# A nanobody against L-rhamnose mutarotase

Target, L-rhamnose mutarotase from Bacillota (possibly one domain of the protein): MQRVSFVLNIRPEDHTEYIRRHEAVYPELLQAFGEVGIRTYSIFLHEGTLFAYMEVENYEQAQAQLASHEANQRWQAYMSDLLIVNAQGTTSALIPEVFHYHS

Starting nanobody: QVQLVESGGGLVQAGGSLRLSCAASGRTFDILLMGWFRQAPGKERDIVAAIHLRSGRTYYADSVKGRFTISRDNAKNTVYLQMNSLKPEDTAVYYCNAIPNLLVDGPPDDSWGQGTQVTVSS

Here is the predicted structure of the unmutated complex.
């Protein structure tokens, strides 16, 4: 099981719309998350920054499977107009885990 | 397979203007985001501007905001970069590329074209 985190950014005026779209995530996409081995996936929003956290069996494999999945392609296209392109020319960036506690 | 060809570079005096073109051919139907990037000697390739091909929403690096304008002509599968008020710091090779979706980091290393040289003299 891998723990993966990444950040995305949106404009302040898009905060409400971003939240609204996630009220109706495609059911087929939610099913695909389970099929590719994602066990937990949360997105947190603070001052235009989205902090995504997931626990996944194999991130690289899940990413590859989702890239070709029709529901994910539709969702990514639907969401793509809200995302800010970062300095590296991408819409997301992996961030490192610096602490983990498990009871 | 998509092929991207940059053109429109050249030598220009500071304060001048240039218009770059990025012509796309091949399988372009899944491209949603297009970007202009630049690489100065000894530096990494950095984003300059990006445009969402369906919504028309744009992004600009802070260093070019207000001076550069990215635009599209979807009928011609072409994206443009209008560069005004050019500065010597804008001297670089300029590239265009598709920006992949959320689950893929950056354009693949083998996807970059030759680029087009922009040289701004003081």
């Amino acid at each position: 099981m891998q723990r993966v985190s990444f950040v995305l950014n949106i404009r302040p005026e898009d905060h409400t719309e971003y939240i609204r779209r996630h009220e109706a995530v495609y059911p087929e996409l939610l099913q695909a998350f389970g099929e590719v081995g994602i066990r937990t996936y949360s997105i947190f929003l603070h001052e235009g920054t989205l902090f995504a956290y997931m626990e996944v069996e194999n991130y690289e494999q899940a990413q590859a499977q989702l890239a070709s999945h029709e529901a994910n392609q539709r969702w990514q296209a639907y969401m793509s107009d809200l995302l800010i392109v970062n300095a590296q020319g991408t819409t997301s960036a992996l961030i490192p885990e610096v602490f983990h506690y498990h009871s | 397979q998509v092929q991207l060809v940059e053109s429109g570079g050249g030598l220009v005096q500071a304060g001048g203007s240039l218009r770059l073109s990025c012509a796309a051919s091949g399988r372009t139907f899944d491209i949603l985001l297009m970007g202009w990037f630049r690489q100065a000697p000894g530096k990494e390739r950095d984003i300059v501007a990006a445009i969402h091909l369906r919504s028309g929403r744009t992004y600009y690096a802070d260093s070019v905001k207000g001076r550069f304008t990215i635009s599209r002509d979807n009928a011609k599968n072409t994206v443009y970069l209008q560069m005004n008020s050019l500065k010597p710091e804008d001297t670089a090779v300029y590239y265009c590329n598709a920006i992949p979706n959320l689950l893929v980091d950056g354009p693949p290393d083998d996807s970059w074209g030759q680029g087009t040289q922009v040289t701004v003299s003081s």

Residues are numbered sequentially along each chain, not by an antibody scheme. All structures are models, and the verdict that a mutation strengthens, weakens or maintains binding comes from computation rather than measurement.

The site centers on a target helix bearing Q76, A77, S80 and D81, and the loop that follows it, from L83 to T91. In the starting model, the nanobody's framework residues F37 and I47 rest on that loop. CDR2 covers target S80 and D81 and reaches R11 and D14, while CDR3 extends toward target L8, Q63 and L66. Each candidate mutates the running best, initially the starting nanobody, and is compared with it.

## CDR3 and the surface around target Q63

With I99V/L103N, predicted binding is much weaker, and the starting nanobody stays the running best. Binder I99 lies against target V85, and binder L103 against target Q63 and L66, with a backbone hydrogen bond to Q63. The mutant cannot be placed reliably. Shortening one side chain and making the other polar plausibly removes too much hydrophobic contact.

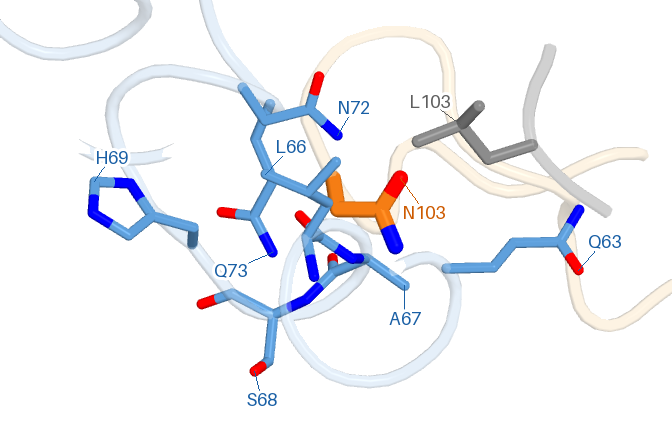
L103N overlaid on the earlier pose near target Q63, L66 and A67, with the old side chain gray, the new one orange and target residues blue. Dashes in these pictures mark polar contacts in a single prediction; the text goes by what most predictions agree on, which may be fewer bonds.

V104D/G106V is predicted to be advantageous and becomes the running best. Binder V104 only grazes target Q63, whereas D104 makes a backbone hydrogen bond to target S92. Position 106 still just brushes target T90. The neighboring binder leucines change partners: L102 trades target L8 and L83 for A67, and L103 trades target L66 for F6. The benefit may come from this reseating of CDR3.

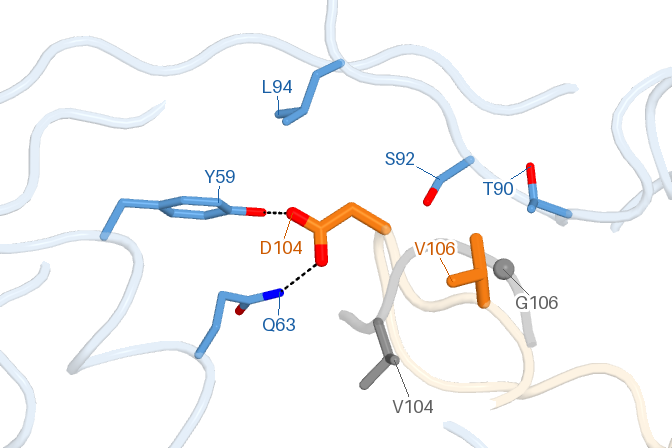
V104D/G106V with target Q63, T90 and S92.

H52R/L103Y is predicted to be very damaging and is not kept. Binder H52 hydrogen-bonds to target S80 and lies against S80 and D81, while binder L103 touches target F6. No dependable model of the mutant complex emerges. Arginine might seem a good partner for target D81, but a long, flexible chain may not reproduce the compact ring's fit. This pair alone cannot show which mutation is responsible.

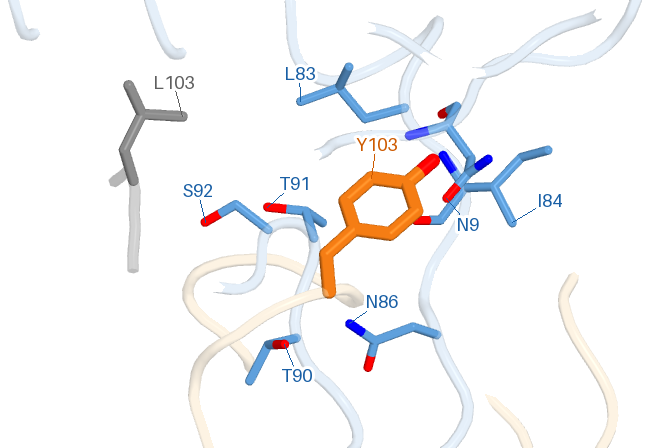
L103Y overlaid on the earlier pose near target I84, N86 and T91.

For D104V/D110Y, predicted binding is far weaker, so the running best stands. Binder D104 bonds through its backbone to target S92, D110 has no lasting contact, and the mutant's position is uncertain. Losing both aspartates may alter the shape of CDR3, although valine at 104 is compatible with the starting pose.

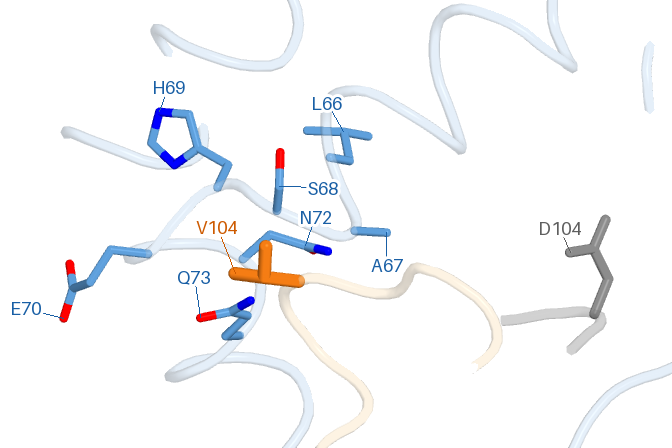
D104V overlaid on the earlier pose near target L66, H69 and N72.

## CDR1, CDR2 and target S80 to V85

H52Y/R57A gives much weaker predicted binding and is dropped. Besides replacing the histidine on target S80, it removes binder R57, which forms a salt bridge with target D14 and a hydrogen bond to the backbone of D81. Alanine can do neither, and the model finds no clear binding position. Relieving the like-charge approach to target R11 does not appear to compensate.

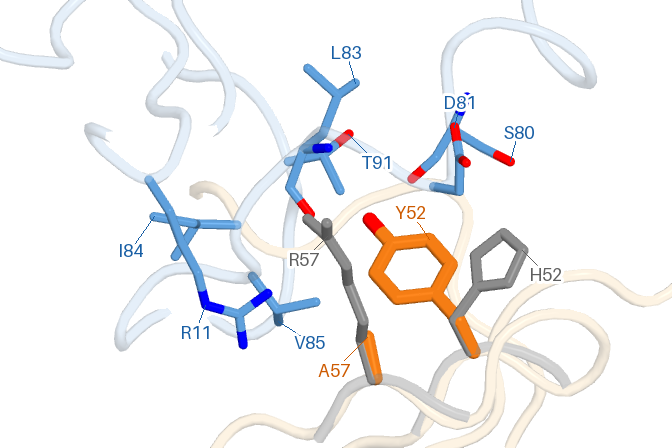
H52Y/R57A overlaid on the earlier pose near target R11, S80 and D81.

Predicted binding is stronger with L33F/D105T, the new running best. Binder L33 hardly reaches target V85 and T91, but F33 sits against both and against S80. Position 105 stays in marginal contact with target T90, and binder L102 loses target Q76. A larger ring filling an underused space is the likeliest explanation, though the mutations are not tested separately.

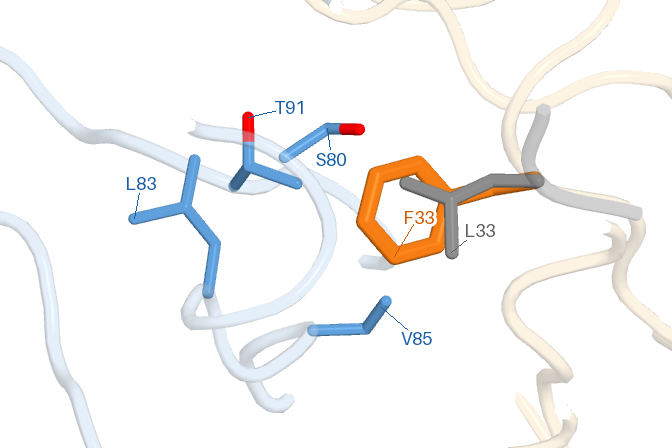
L33F with target S80, L83, V85 and T91.

R57G/Y59R is predicted to be strongly damaging and is set aside. Glycine gives up the arginine's bonds to target D14 and D81, and a charged chain replaces the binder's Y59 ring on target I84 and V85. No convincing pose remains. Presumably an arginine at 59, facing hydrophobic residues, cannot substitute for the one at 57.

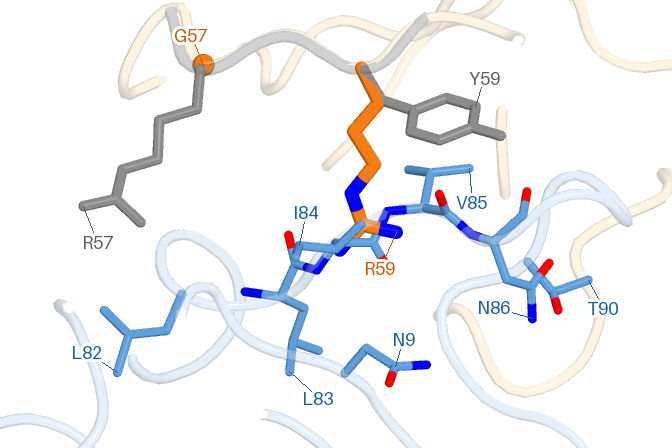
R57G/Y59R overlaid on the earlier pose near target L83, I84 and V85.

F29S/R54K makes predicted binding stronger, and both mutations are carried forward. Binder position 29 has no consistent target contact before or after, and K54 gives up the faint touch that R54 makes with target A77. The contacts do not explain the gain.

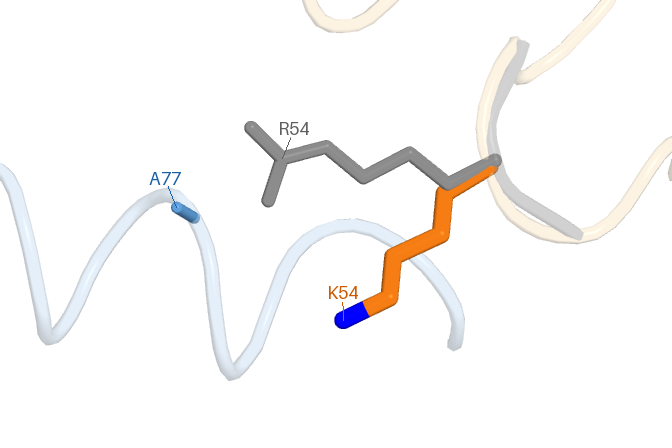
R54K with target A77.

With Y59W/I99V, predicted binding is much weaker, leaving the running best unchanged. Binder Y59 here covers target I84 and V85 and hydrogen-bonds to the backbone of L83, while binder I99 also meets V85. The mutant has no well-defined placement. Adding bulk on one side of that valine and trimming the other may spoil the fit. I99V recurs in a large loss, but again with a partner.

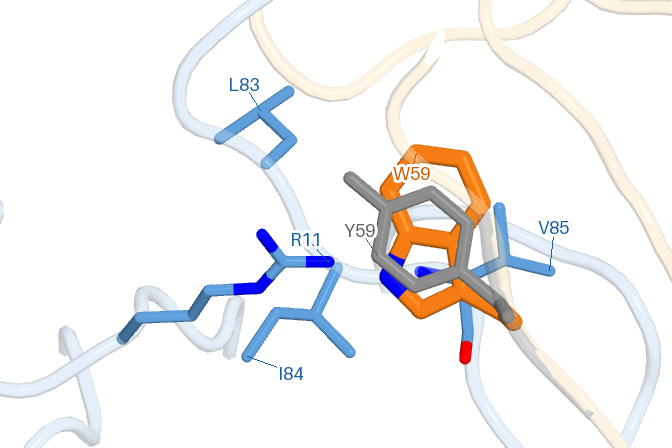
Y59W overlaid on the earlier pose near target L83, I84 and V85.

## The CDR3 tip and its flanks

T58R/N101Y is predicted to be highly damaging and is not adopted. Binder T58 makes a backbone hydrogen bond to target R11, which R58 lacks, and a positive charge in that neighborhood may be unwelcome. Y101 rests on target Q76, which N101 only skims. Binder I47 gains target V85, and contact with target Y59 passes from binder L103 to D104. Added contacts do not guarantee a better prediction.

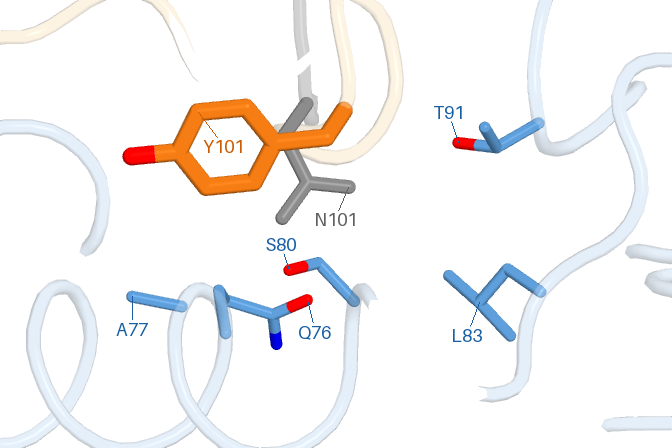
N101Y with target Q76, S80 and T91.

D30S/L103Y is predicted to be advantageous and takes over as the running best. Binder position 30 stays clear of the target. L103 lies on target F6 and Y59, whereas Y103 lies on target Q63, L66 and N72 and hydrogen-bonds to target Y41, keeping the backbone bond to Q63. Binder L32 gains target Q76, and T58 loses its bond to target R11. A ring with a polar tip seems to suit this mixed surface, which casts suspicion on H52R in the earlier H52R/L103Y candidate.

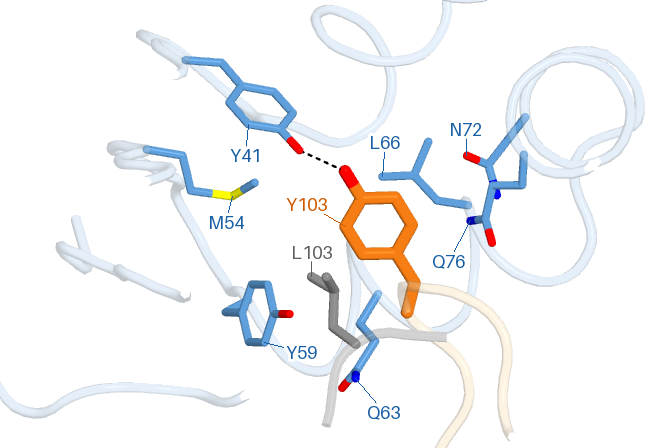
L103Y with target Y41, Q63, L66 and N72.

Predicted binding becomes far weaker with L32H/I99N, which is discarded. Binder L32 rests on target Q76, A77 and S80, and I99 now on target G89 and T90. The mutant cannot be positioned with confidence. Both replacements are more polar, and may pay the cost of shedding water without finding hydrogen-bond partners.

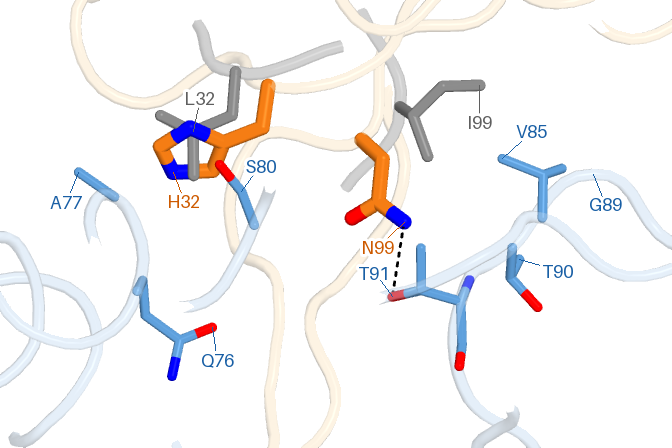
L32H/I99N with target Q76, A77, S80, G89 and T90.

S55M/Y103R is predicted to be very damaging, so the running best holds. M55 reaches target D81, which S55 does not. R103 retains the hydrogen bonds to target Y41 and Q63, but lies against F6 instead of Q63, L66 and N72. Among other rearrangements, binder L32 loses target Q76 and binder R57 no longer rests on target R11. Preserving the tyrosine's hydrogen bonds is apparently not enough, and partly burying a charge may be costly.

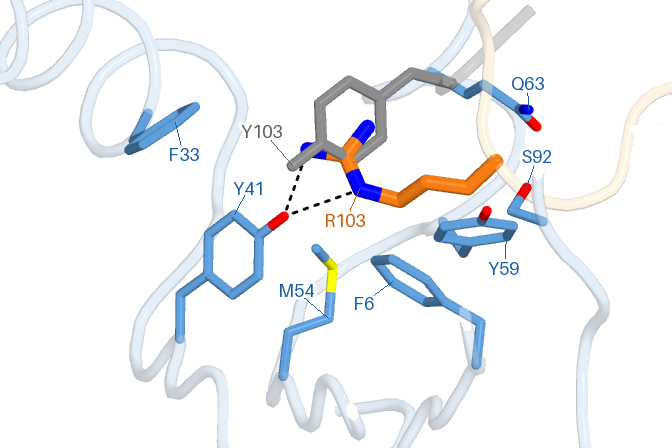
Y103R with target F6, Y41 and Q63, the old binder overlaid on the new pose.

## The rim and core of the interface

L53I/D109E is predicted to be tolerated, with binding about unchanged, and is not carried forward. Both are conservative swaps at binder positions with no steady hold on the target before or after, consistent with a neutral result.

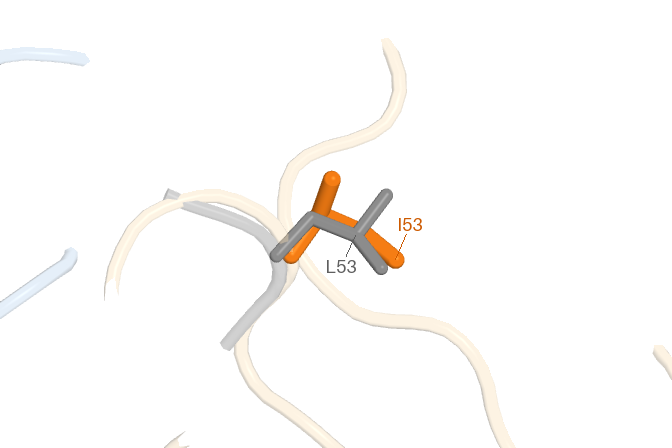
L53I, with no target residue near enough to draw.

Y59F/N101H also leaves predicted binding about level, and the running best is retained. Binder Y59 touches target V85, and F59 touches both I84 and V85, suggesting that the hydroxyl is dispensable here. Unlike N101, H101 engages the target, resting on Q76 and hydrogen-bonding to T91. Binder P100 adds a backbone bond to target T91 and I99 regains target V85, yet these contacts bring no clear net benefit.

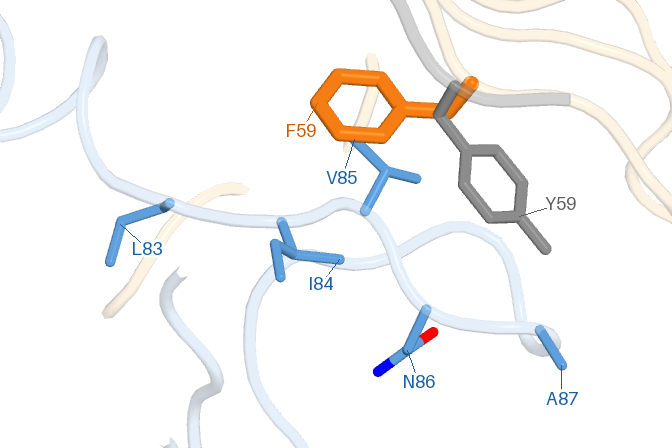
Y59F with target I84 and V85.

For F33R/Y103D, predicted binding is much weaker, and neither mutation is kept. R33 preserves the phenylalanine's contacts with target V85 and T91 and hydrogen-bonds to the backbone of S80 and L83. D103 abandons the tyrosine's site and merely brushes target T90 to S92. The pose shifts, and binder I99 leaves target G89 and T90. New bonds apparently fail to offset exchanging both aromatic rings for charges.

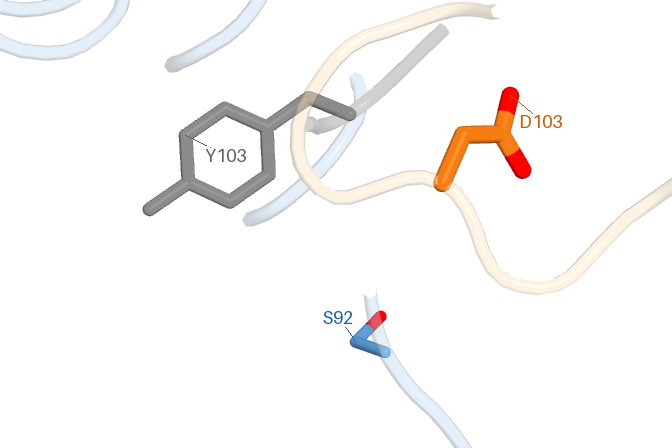
Y103D with target S92, the old binder overlaid on the new pose.

H52R/R57T is predicted to be severely damaging and is rejected. It removes the histidine on target S80 and the arginine that reaches target D14 and D81, and yields no trustworthy pose. Threonine is short and uncharged, and moving the positive charge to binder position 52 does not seem to replace the salt bridge.

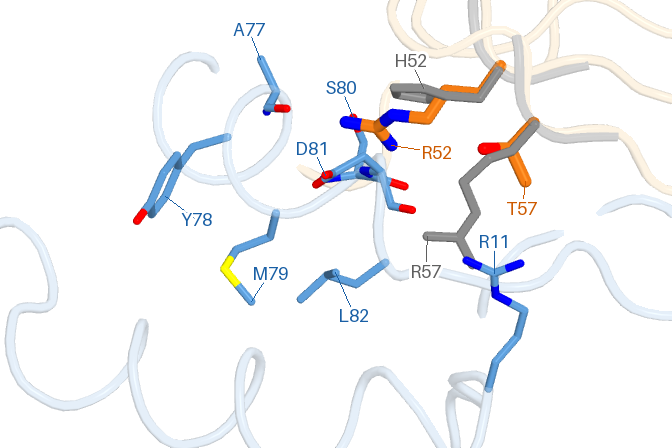
H52R/R57T overlaid on the earlier pose near target R11, S80 and D81.

L32F/Y103Q gives weaker predicted binding, so the running best stays. F32 touches the same target residues as L32, namely Q76, A77 and S80. Q103 only grazes target Q63, losing the bond to Y41 and the contacts with L66 and N72, while binder L102 loses target F6. The contacts point to the missing tyrosine, though L32F may contribute.

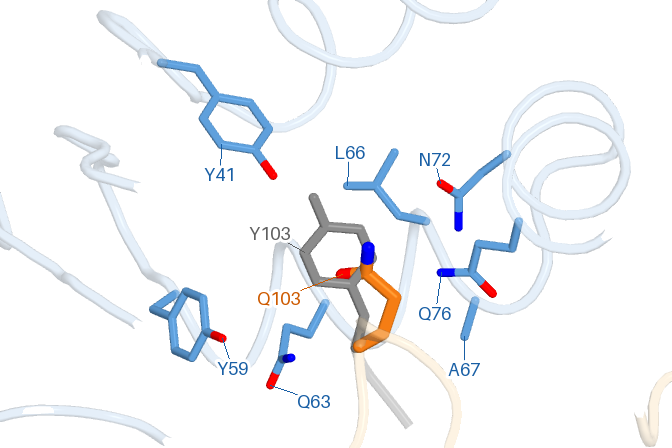
Y103Q with target Y41, Q63, L66 and N72.

Predicted binding is stronger with L53I/P100T, which becomes the running best. Binder position 53 remains off the target. P100 skims target G89 to T91, whereas T100 skims Q76. The pose shifts: binder F33 gains target L83 and F37 gains target A87 and G89, while binder L32, I47 and Y59 lose target Q76, G89 and V85, respectively. Since L53I is neutral alongside D109E, removing proline's backbone constraint is the likelier cause, perhaps by letting CDR3 settle differently.

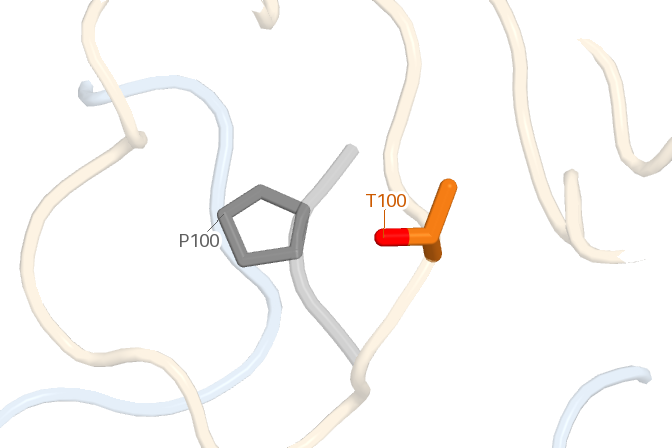
P100T, the old binder overlaid on the new pose, with no target residue near enough to draw.

## The resulting interface

The best design overall carries F29S/D30S/L33F/L53I/R54K/P100T/L103Y/V104D/D105T/G106V. Its predicted binding is much stronger than the starting nanobody's, and its interface is modelled with confidence.

Final sequence: QVQLVESGGGLVQAGGSLRLSCAASGRTSSILFMGWFRQAPGKERDIVAAIHIKSGRTYYADSVKGRFTISRDNAKNTVYLQMNSLKPEDTAVYYCNAITNLYDTVPPDDSWGQGTQVTVSS

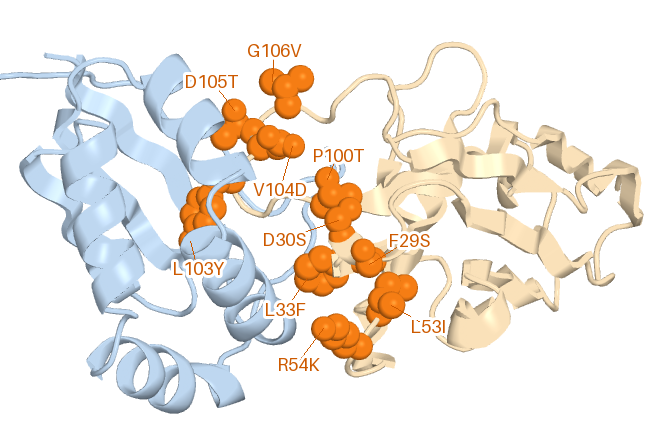
The whole final complex, with the target pale blue, the binder pale orange and side chains that differ from the start as orange spheres.

The predictions favor a hydrophobic cover over target V85 and its loop, supplied by binder F33, F37, I47, A50 and I99, with L32 on target A77 and S80. Position 33 appears to suit an aromatic ring and position 99 a full-sized isoleucine.

In CDR2 they favor keeping H52, hydrogen-bonded to target S80 and the backbone of D81, and R57, whose long, positive side chain ends up bridging to target E13 and D14. Every candidate that changes either has much weaker predicted binding.

In CDR3 they favor leucine at 102, tyrosine at 103 and threonine rather than proline at 100. In the final model, binder L102 lies on target Q76, S80, L83 and T91 and makes backbone hydrogen bonds to Q76, T91 and S92. Y103 now lies on target F6, L8 and Q76, so its ring may matter more than its earlier bond to Y41. Binder T105 rests on target S92 to L94.

The predictions argue against charged or amide side chains at binder position 103, smaller or polar ones at 99, and arginine at 33, 52, 58 or 59. Because mutations come in pairs, each of these preferences is an inference.